Substitutions in a nanobody against a Candidatus Accumulibacter regulatory protein

Target, a regulatory protein from Candidatus Accumulibacter (possibly one domain of it): MTASERKRAQRTRDRRAAIEAIGDEQNAPLHALLALLRRAETSEPAKRSAERAWAEIGRRYGFVTITK

Starting nanobody, numbered sequentially along the chain: QVQLVESGGGSVQAGGSLRLSCAASGSTSRIAIMGWFRQAPGKEREGVAALAVGIGRTYYANSVKGRFTVSLDNAKNTVYLQMNSLKPEDTALYYCAAIALPSGGYSYGEPPRYWGQGTQVTVSA

Structure prediction before any mutation:
């Protein structure tokens, strides 16, 4: 597989993982949470999912997200 | 394998400023999160500030929000913590930390974590 083909396949896997993590962020692997963060500007629901993903990253790794 | 080296700690009077640096070297391409923790004598280590590499997300502990700023220089693989309006309760050993994605992309393995040696910040009343 060429480098370009690997990157395209990775973006497809990242997109799928992000979609599967919506509403289930607490169970999602780190790469899925990061993919949700990258998609935040695509819609208002995506912004909310990204906020939950960032909060979950903070919880898992000892950073507490400020919730208001 | 990633090595993190902190610098910039020292002693200042209350109200002063310090800028901590954390240079990352080694296999840095997989680093996803970088941040700062601190530990005062007799207390548990606590998260202070963090950022997602290449993503515009940051975290700040309530006790430092508005006073501390975390930032990244990608070209130098260096994360900074600008600490303004320092208080005696900010006195602690400050650690840089990094969290990397596991090899192989969609790994469900525990993301590796890396820690620096710590740099002391002492704030006098």
């Amino acid at each position: 597989m060429t480098a370009s083909e690997r990157k395209r396949a990775q973006r497809t896997r990242d997109r799928r993982a992000a979609i599967e993590a919506i509403g289930d962020e607490q169970n999602a692997p780190l790469h899925a949470l990061l993919a949700l963060l990258r998609r935040a500007e695509t819609s208002e629901p995506a912004k909310r999912s990204a906020e939950r993903a960032w909060a979950e990253i903070g919880r898992r790794y000892g950073f507490v997200t400020i919730t208001k | 394998q990633v090595q993190l080296v902190e610098s910039g700690g020292g002693s200042v009077q209350a109200g002063g400023s310090l800028r901590l640096s954390c240079a990352a070297s080694g296999s840095t391409s997989r680093i996803a999160i970088m941040g700062w923790f601190r530990q005062a004598p007799g207390k548990e280590r606590e998260g202070v500030a963090a950022l997602a590499v290449g993503i515009g997300r940051t975290y700040y502990a309530n006790s430092v929000k508005g006073r501390f700023t975390v930032s990244l220089d990608n070209a130098k693989n260096t994360v900074y913590l600008q600490m303004n309006s320092l208080k005696p309760e900010d006195t602690a050993l400050y650690y840089c930390a990094a969290i990397a994605l596991p090899s192989g992309g969609y790994s469900y393995g525990e993301p590796p974590r890396y820690w620096g040696q710590g740099t002391q910040v002492t704030v006098s009343a």

All structures and binding outcomes here are computed predictions, not experimental measurements.

Problem: How does I33S+I99A+L101G compare with the starting design, the first baseline?

Solution: Predicted affinity falls sharply, and no reliable pose emerges. In the baseline, Ile33 in CDR1 rests on target Trp54 and Ile57, while in CDR3, Ile99 meets target Tyr61 and Leu101 covers target Leu30, His31 and Leu34. Shrinking all three probably removes too much hydrophobic contact.

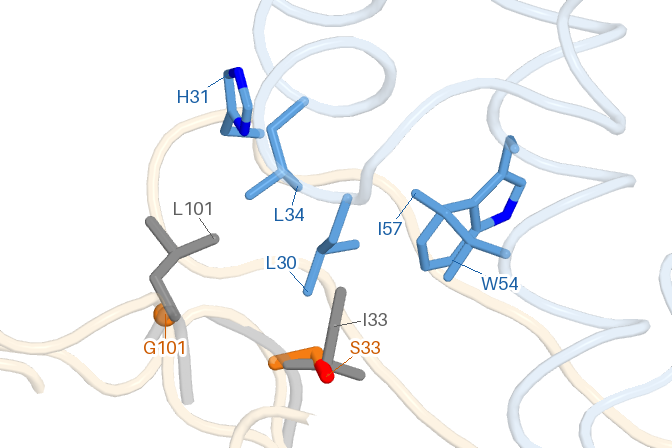
I33S and L101G overlaid on the baseline pose near target Leu34 and Trp54, with old side chains gray, new ones orange and target residues blue. The close-ups each come from a single predicted structure, whose polar contacts are dashed; the text follows the consensus of the predictions, so the two can differ.

Problem: What does A32F+Y59H+L101F+Y106G do?

Solution: The variant is a poorer predicted binder. Phe32 gains contact with target Leu34, and His59 in CDR2 hydrogen-bonds to target Trp54 instead of the Val64 backbone. However, Phe101 loses target His31, and Gly106 gives up the tyrosine's packing on target Arg13 and His31 and its hydrogen bonds to Asp14. These CDR3 losses may outweigh the gains.

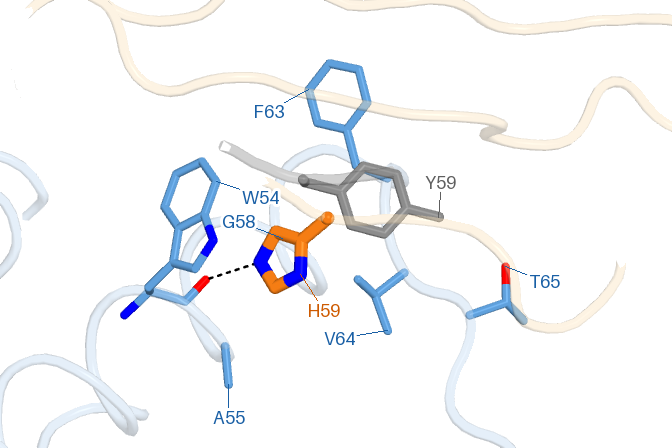
Y59H beside target Trp54, Phe63 and Val64.

Problem: How does I33F+R57L+Y59I+Y106Q fare?

Solution: It underperforms badly in silico, with no dependable pose. Binder Ile33, Arg57 and Tyr59 all lie against target Trp54 in the baseline. Reshaping them together may spoil the fit around that ring, though the loss of Tyr106 could also contribute.

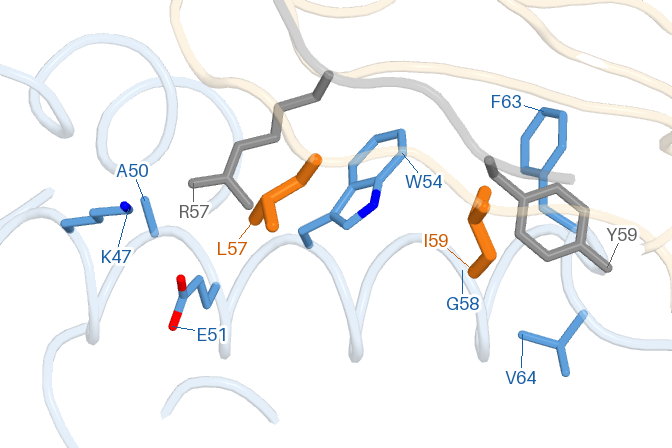
Y59I and R57L near target Ala50, Trp54 and Phe63.

Problem: What follows from A50S+A52W+Y106H?

Solution: The modelled interface deteriorates severely, leaving the placement uncertain. The CDR2 alanines at 50 and 52 sit against target Phe63 and Trp54, respectively. Tryptophan may not fit where a methyl group did, but its effect cannot be separated from the polar Ser50 or the shorter His106.

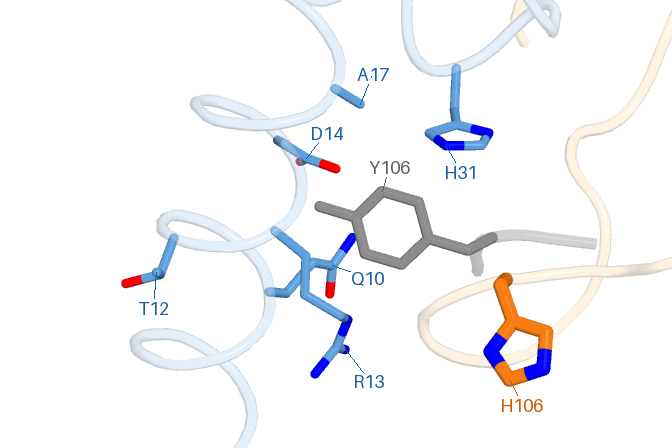
Y106H overlaid on the baseline pose near target Arg13, Asp14 and His31.

Problem: Does L51F+Y108F change predicted affinity?

Solution: Predicted affinity falls. Binder Leu51 only grazed target Trp54 and Tyr108 lay on target Pro29, but neither phenylalanine holds a steady contact. The pose moves, and binder Tyr59 loses its hydrogen bond to the target Val64 backbone, so the cost may be indirect.

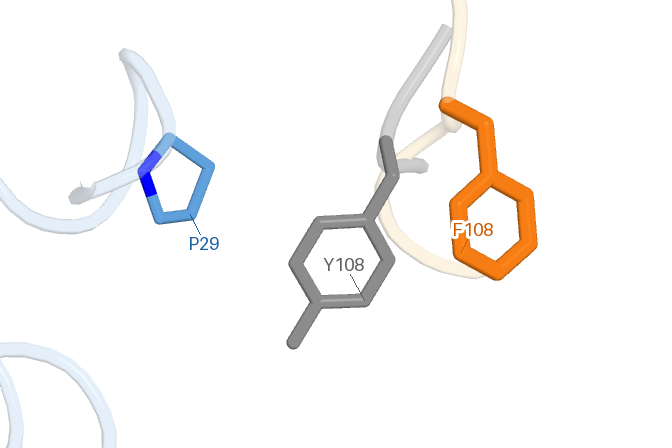
Y108F near target Pro29.

Problem: What is the effect of A52V+I55P+L101D+R113Y?

Solution: This is a far poorer predicted binder, without a trustworthy pose. Binder Ile55 and Leu101 both covered target Leu34, a nonpolar surface that a charged aspartate should suit badly. Proline may also distort CDR2, while Val52 and Tyr113 alter positions facing target Trp54 and Tyr61.

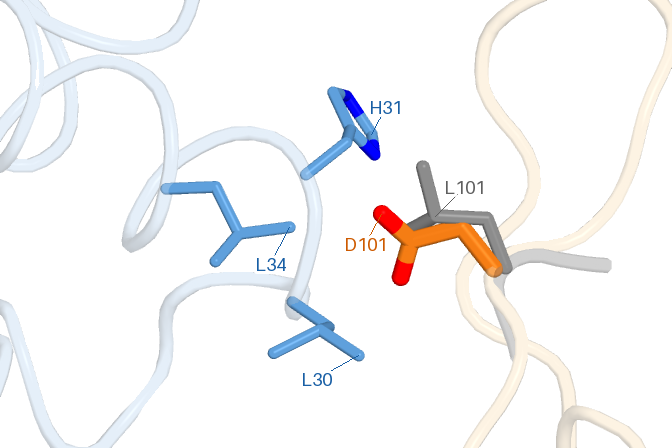
L101D overlaid on the baseline pose beside target Leu30, His31 and Leu34.

Problem: How does Y59F+I99P+L101I compare with the baseline?

Solution: It underperforms in silico. Phe59 stays on target Trp54 and Phe63 but has no hydroxyl to bond to the Val64 backbone. Pro99 adds target Leu30, Ile101 loses target His31, and the pose shifts. Even substitutions that keep a nonpolar character seem able to disturb the fit.

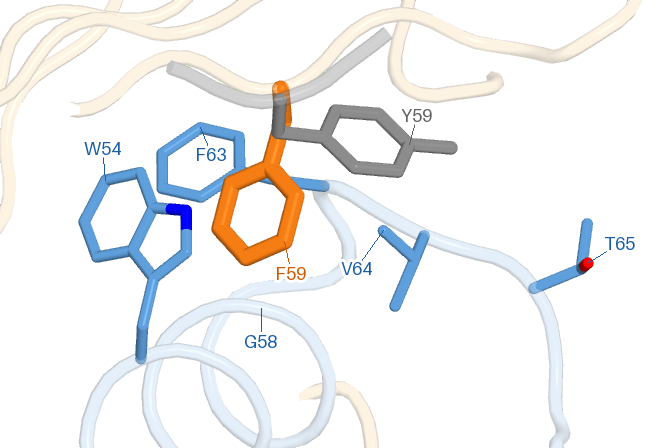
Y59F beside target Trp54, Phe63 and Val64.

Problem: What happens with L101P+Y106F?

Solution: The modelled interface deteriorates. Pro101 keeps target Leu30 but loses His31 and Leu34. Phe106 only brushes target His31, and the hydrogen bonds to target Asp14 disappear. Both changes plausibly loosen the grip of CDR3.

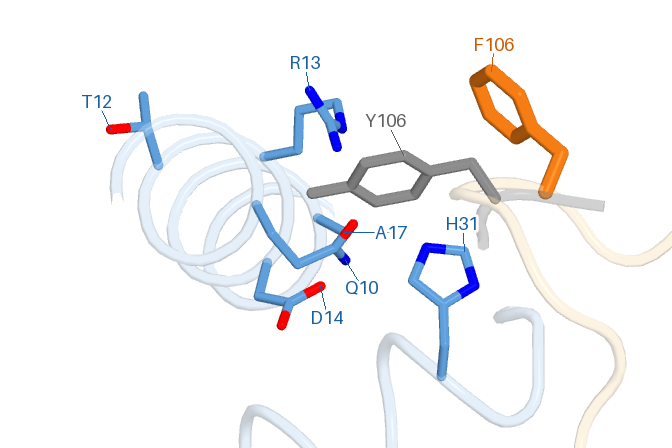
Y106F near target Arg13, Asp14 and His31.

Problem: How does R57F+Y108N+R113E perform?

Solution: Predicted affinity rises, and this variant becomes the baseline. Phe57 keeps the arginine's contacts with target Leu37, Ala50 and Trp54 and adds Ala40. An aromatic ring probably suits this nonpolar patch better than a charged group. Asn108 leaves target Pro29 and Glu113 scarcely reaches target Tyr61, although the three substitutions are not tested separately.

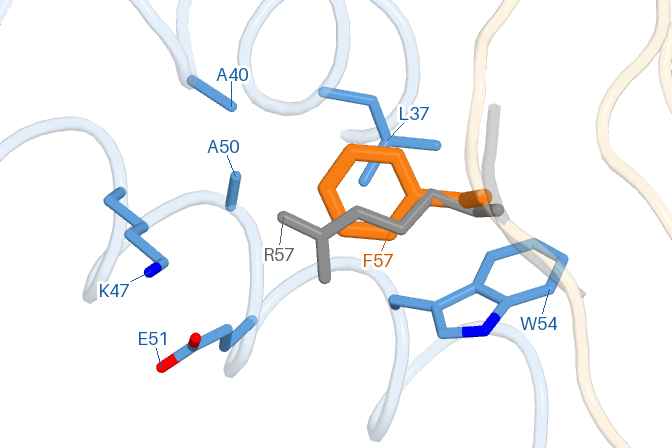
R57F among target Leu37, Ala40, Ala50 and Trp54.

Problem: What does A52S+Y59V+G105R do to this baseline?

Solution: Predicted affinity is essentially unchanged, so the baseline stays. Ser52 still meets target Trp54, Val59 keeps target Trp54 and Val64 but loses Phe63, and position 105 has no steady contact before or after. New CDR3 contacts with target Asn27 and Arg60 may offset the losses.

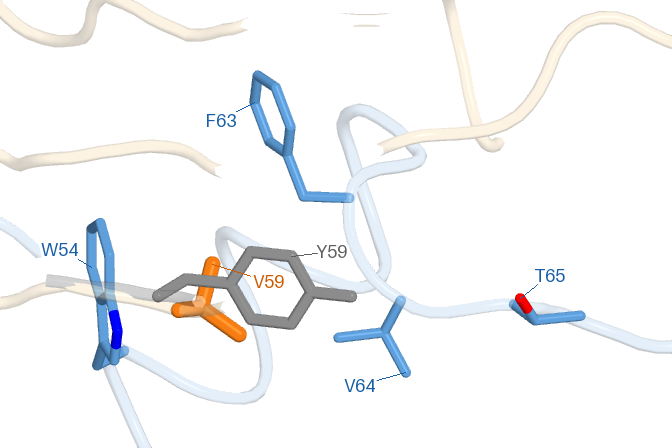
Y59V near target Trp54, Phe63 and Val64.

Problem: How does A32V+A52S+Y59V+P112S fare?

Solution: It outperforms the baseline in silico and replaces it. Val32 extends the alanine's contact with target Leu34 to Leu37 and Arg38. Ser52 stays on target Trp54, Val59 lies on target Trp54 and Phe63, and position 112 remains without steady contact. The pose shifts, letting binder Arg30 meet target Gln10 and form a salt bridge with Asp14, albeit near the like-charged Arg38. Since A52S and Y59V brought no gain alongside G105R, A32V or P112S may make the difference.

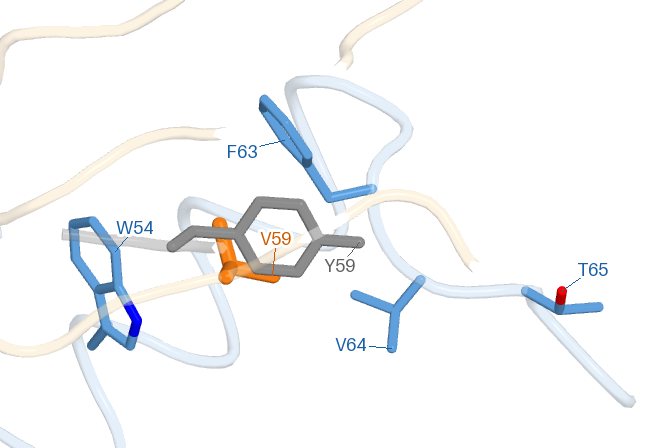
Y59V beside target Trp54 and Phe63.

Problem: What is the result of I99V+E113D?

Solution: The result is a poorer predicted binder. In the current baseline, Ile99 touches target Leu34 and Tyr61, and Glu113 hydrogen-bonds to that tyrosine. Each replacement is one carbon shorter and makes only glancing contact, which suggests that reach matters here.

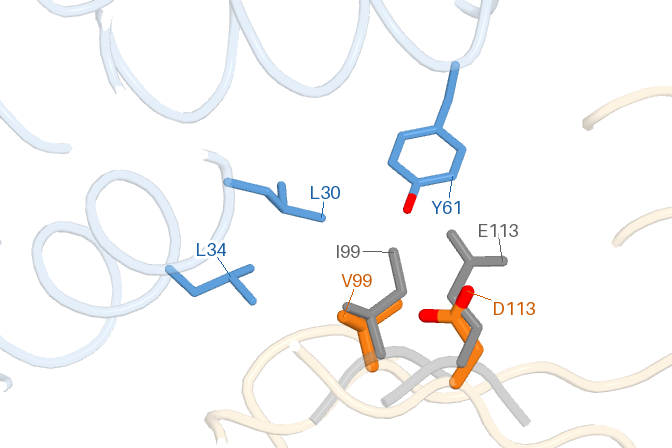
I99V and E113D near target Leu34 and Tyr61.

Problem: How does R30S+F57S+V59Y compare?

Solution: Predicted affinity drops steeply. Ser30 loses the salt bridge to target Asp14, and Ser57 retains only target Trp54 from the patch that phenylalanine covered. The pose moves, and the restored Tyr59 bonds to the target Gly62 backbone but leaves Trp54. The two small serines are the likeliest cause.

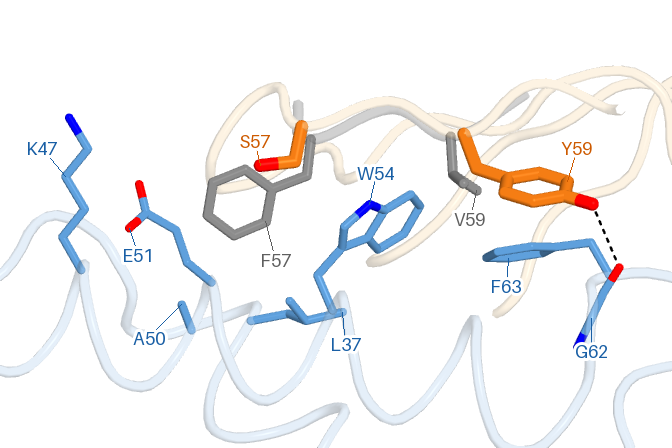
F57S and V59Y near target Leu37, Trp54, Gly62 and Phe63.

Problem: What does R30Y+I99L do?

Solution: The modelled interface deteriorates. The uncharged Tyr30 cannot form the salt bridge with target Asp14, and Leu99 keeps target Tyr61 but loses Leu34, perhaps because it branches differently. Binder Gly104 also loses its backbone hydrogen bonds to target Gln10 and Arg13.

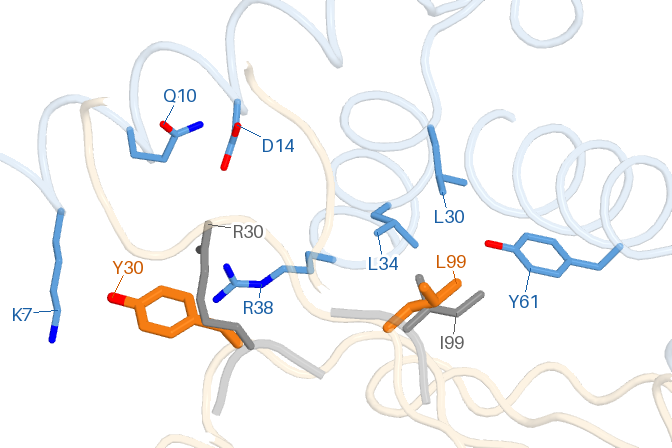
I99L and R30Y near target Asp14, Leu34, Arg38 and Tyr61.

Problem: What follows from F57Y+I99Y+L101T?

Solution: The variant underperforms by a wide margin in silico. Tyr57 preserves the phenylalanine's contacts, so the trouble more likely lies in CDR3. Tyr99 loses target Leu34, and the smaller, polar Thr101 abandons target His31, Leu34, Ala35 and Arg38. The salt bridge from binder Arg30 disappears too.

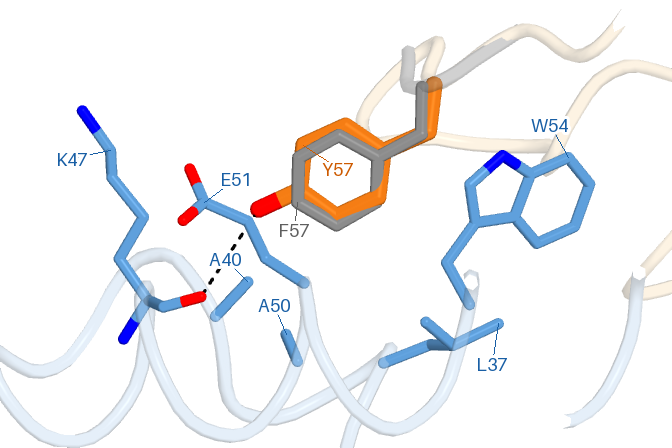
F57Y among target Leu37, Ala50, Glu51 and Trp54.

Problem: How does P102R+G105R perform?

Solution: It is a better predicted binder and is carried forward as the baseline. Direct contacts do not explain this, since binder positions 102 and 105 only skim target Gln10 and Arg13, before and after. CDR3 may settle differently: Ser107 now hydrogen-bonds to target Arg13, and Asn108 takes over from Gly109 in making a backbone hydrogen bond to target His31. Binder Phe57 also gains target Lys47.

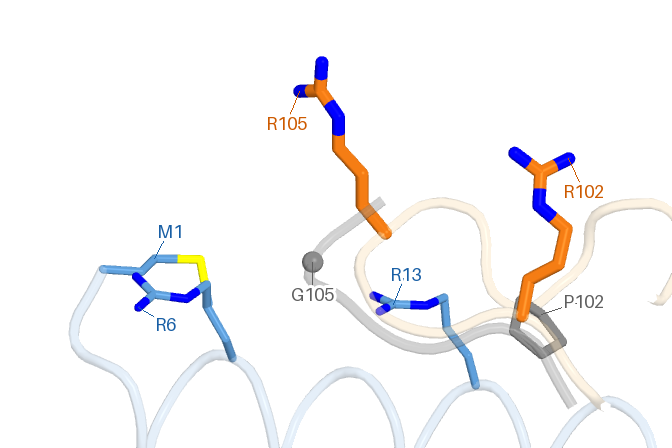
P102R and G105R near target Met1, Arg6 and Arg13.

Problem: What is the effect of R30T+L101I+G104D+R105Y?

Solution: Predicted affinity falls a long way. Thr30 loses target Gln10 and Asp14, while Asp104 forfeits the glycine's backbone bonds to target Gln10 and Arg13. Ile101 keeps target His31 and Leu34 and adds Arg38, and Tyr105 hardly touches the target. The bonds from binder Ser107 and Asn108 also vanish, so lost polar contacts are the probable cause.

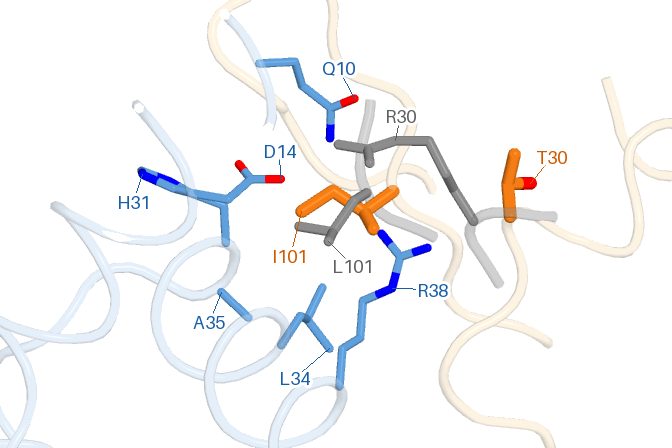
L101I and R30T near target Asp14, His31, Leu34 and Arg38.

The best design is the baseline set by P102R+G105R, a far better predicted binder than the start, with a confidently modelled interface. It carries A32V+A52S+R57F+Y59V+P102R+G105R+Y108N+P112S+R113E.

Final sequence: QVQLVESGGGSVQAGGSLRLSCAASGSTSRIVIMGWFRQAPGKEREGVAALSVGIGFTVYANSVKGRFTVSLDNAKNTVYLQMNSLKPEDTALYYCAAIALRSGRYSNGEPSEYWGQGTQVTVSA

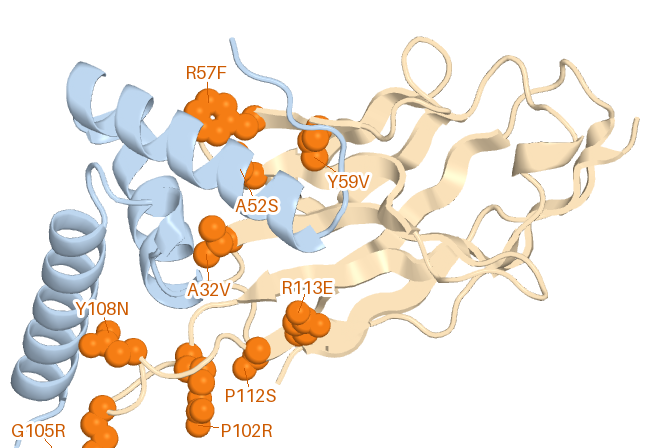
The final complex, with the target pale blue, the binder pale orange and side chains that differ from the start as orange spheres.

The predictions favor a binder that covers the target's nonpolar surface from Leu30, Leu34 and Leu37 across to Trp54, Ile57, Tyr61 and Phe63. Aliphatic side chains at binder positions 32, 33, 99 and 101 gather around target Leu34. Around target Trp54, the preferred arrangement is phenylalanine at 57, a small residue at 52 and a compact valine at 59, with a hydrogen bond from the backbone of binder Thr58.

At the polar edges, the models favor binder Arg30 paired with target Asp14, and Glu113 long enough to reach target Tyr61. They also favor a CDR3 conformation in which Gly104, Ser107 and Asn108 hydrogen-bond to target Gln10, Arg13 and His31.

The changes to avoid, on these predictions, are removing the charge at 30, putting serine at 57 or bulk at 52, and replacing Ile33, Ile99 or Leu101, even with similar residues in the case of the last two. Because every variant combines substitutions, each single-position preference remains an inference.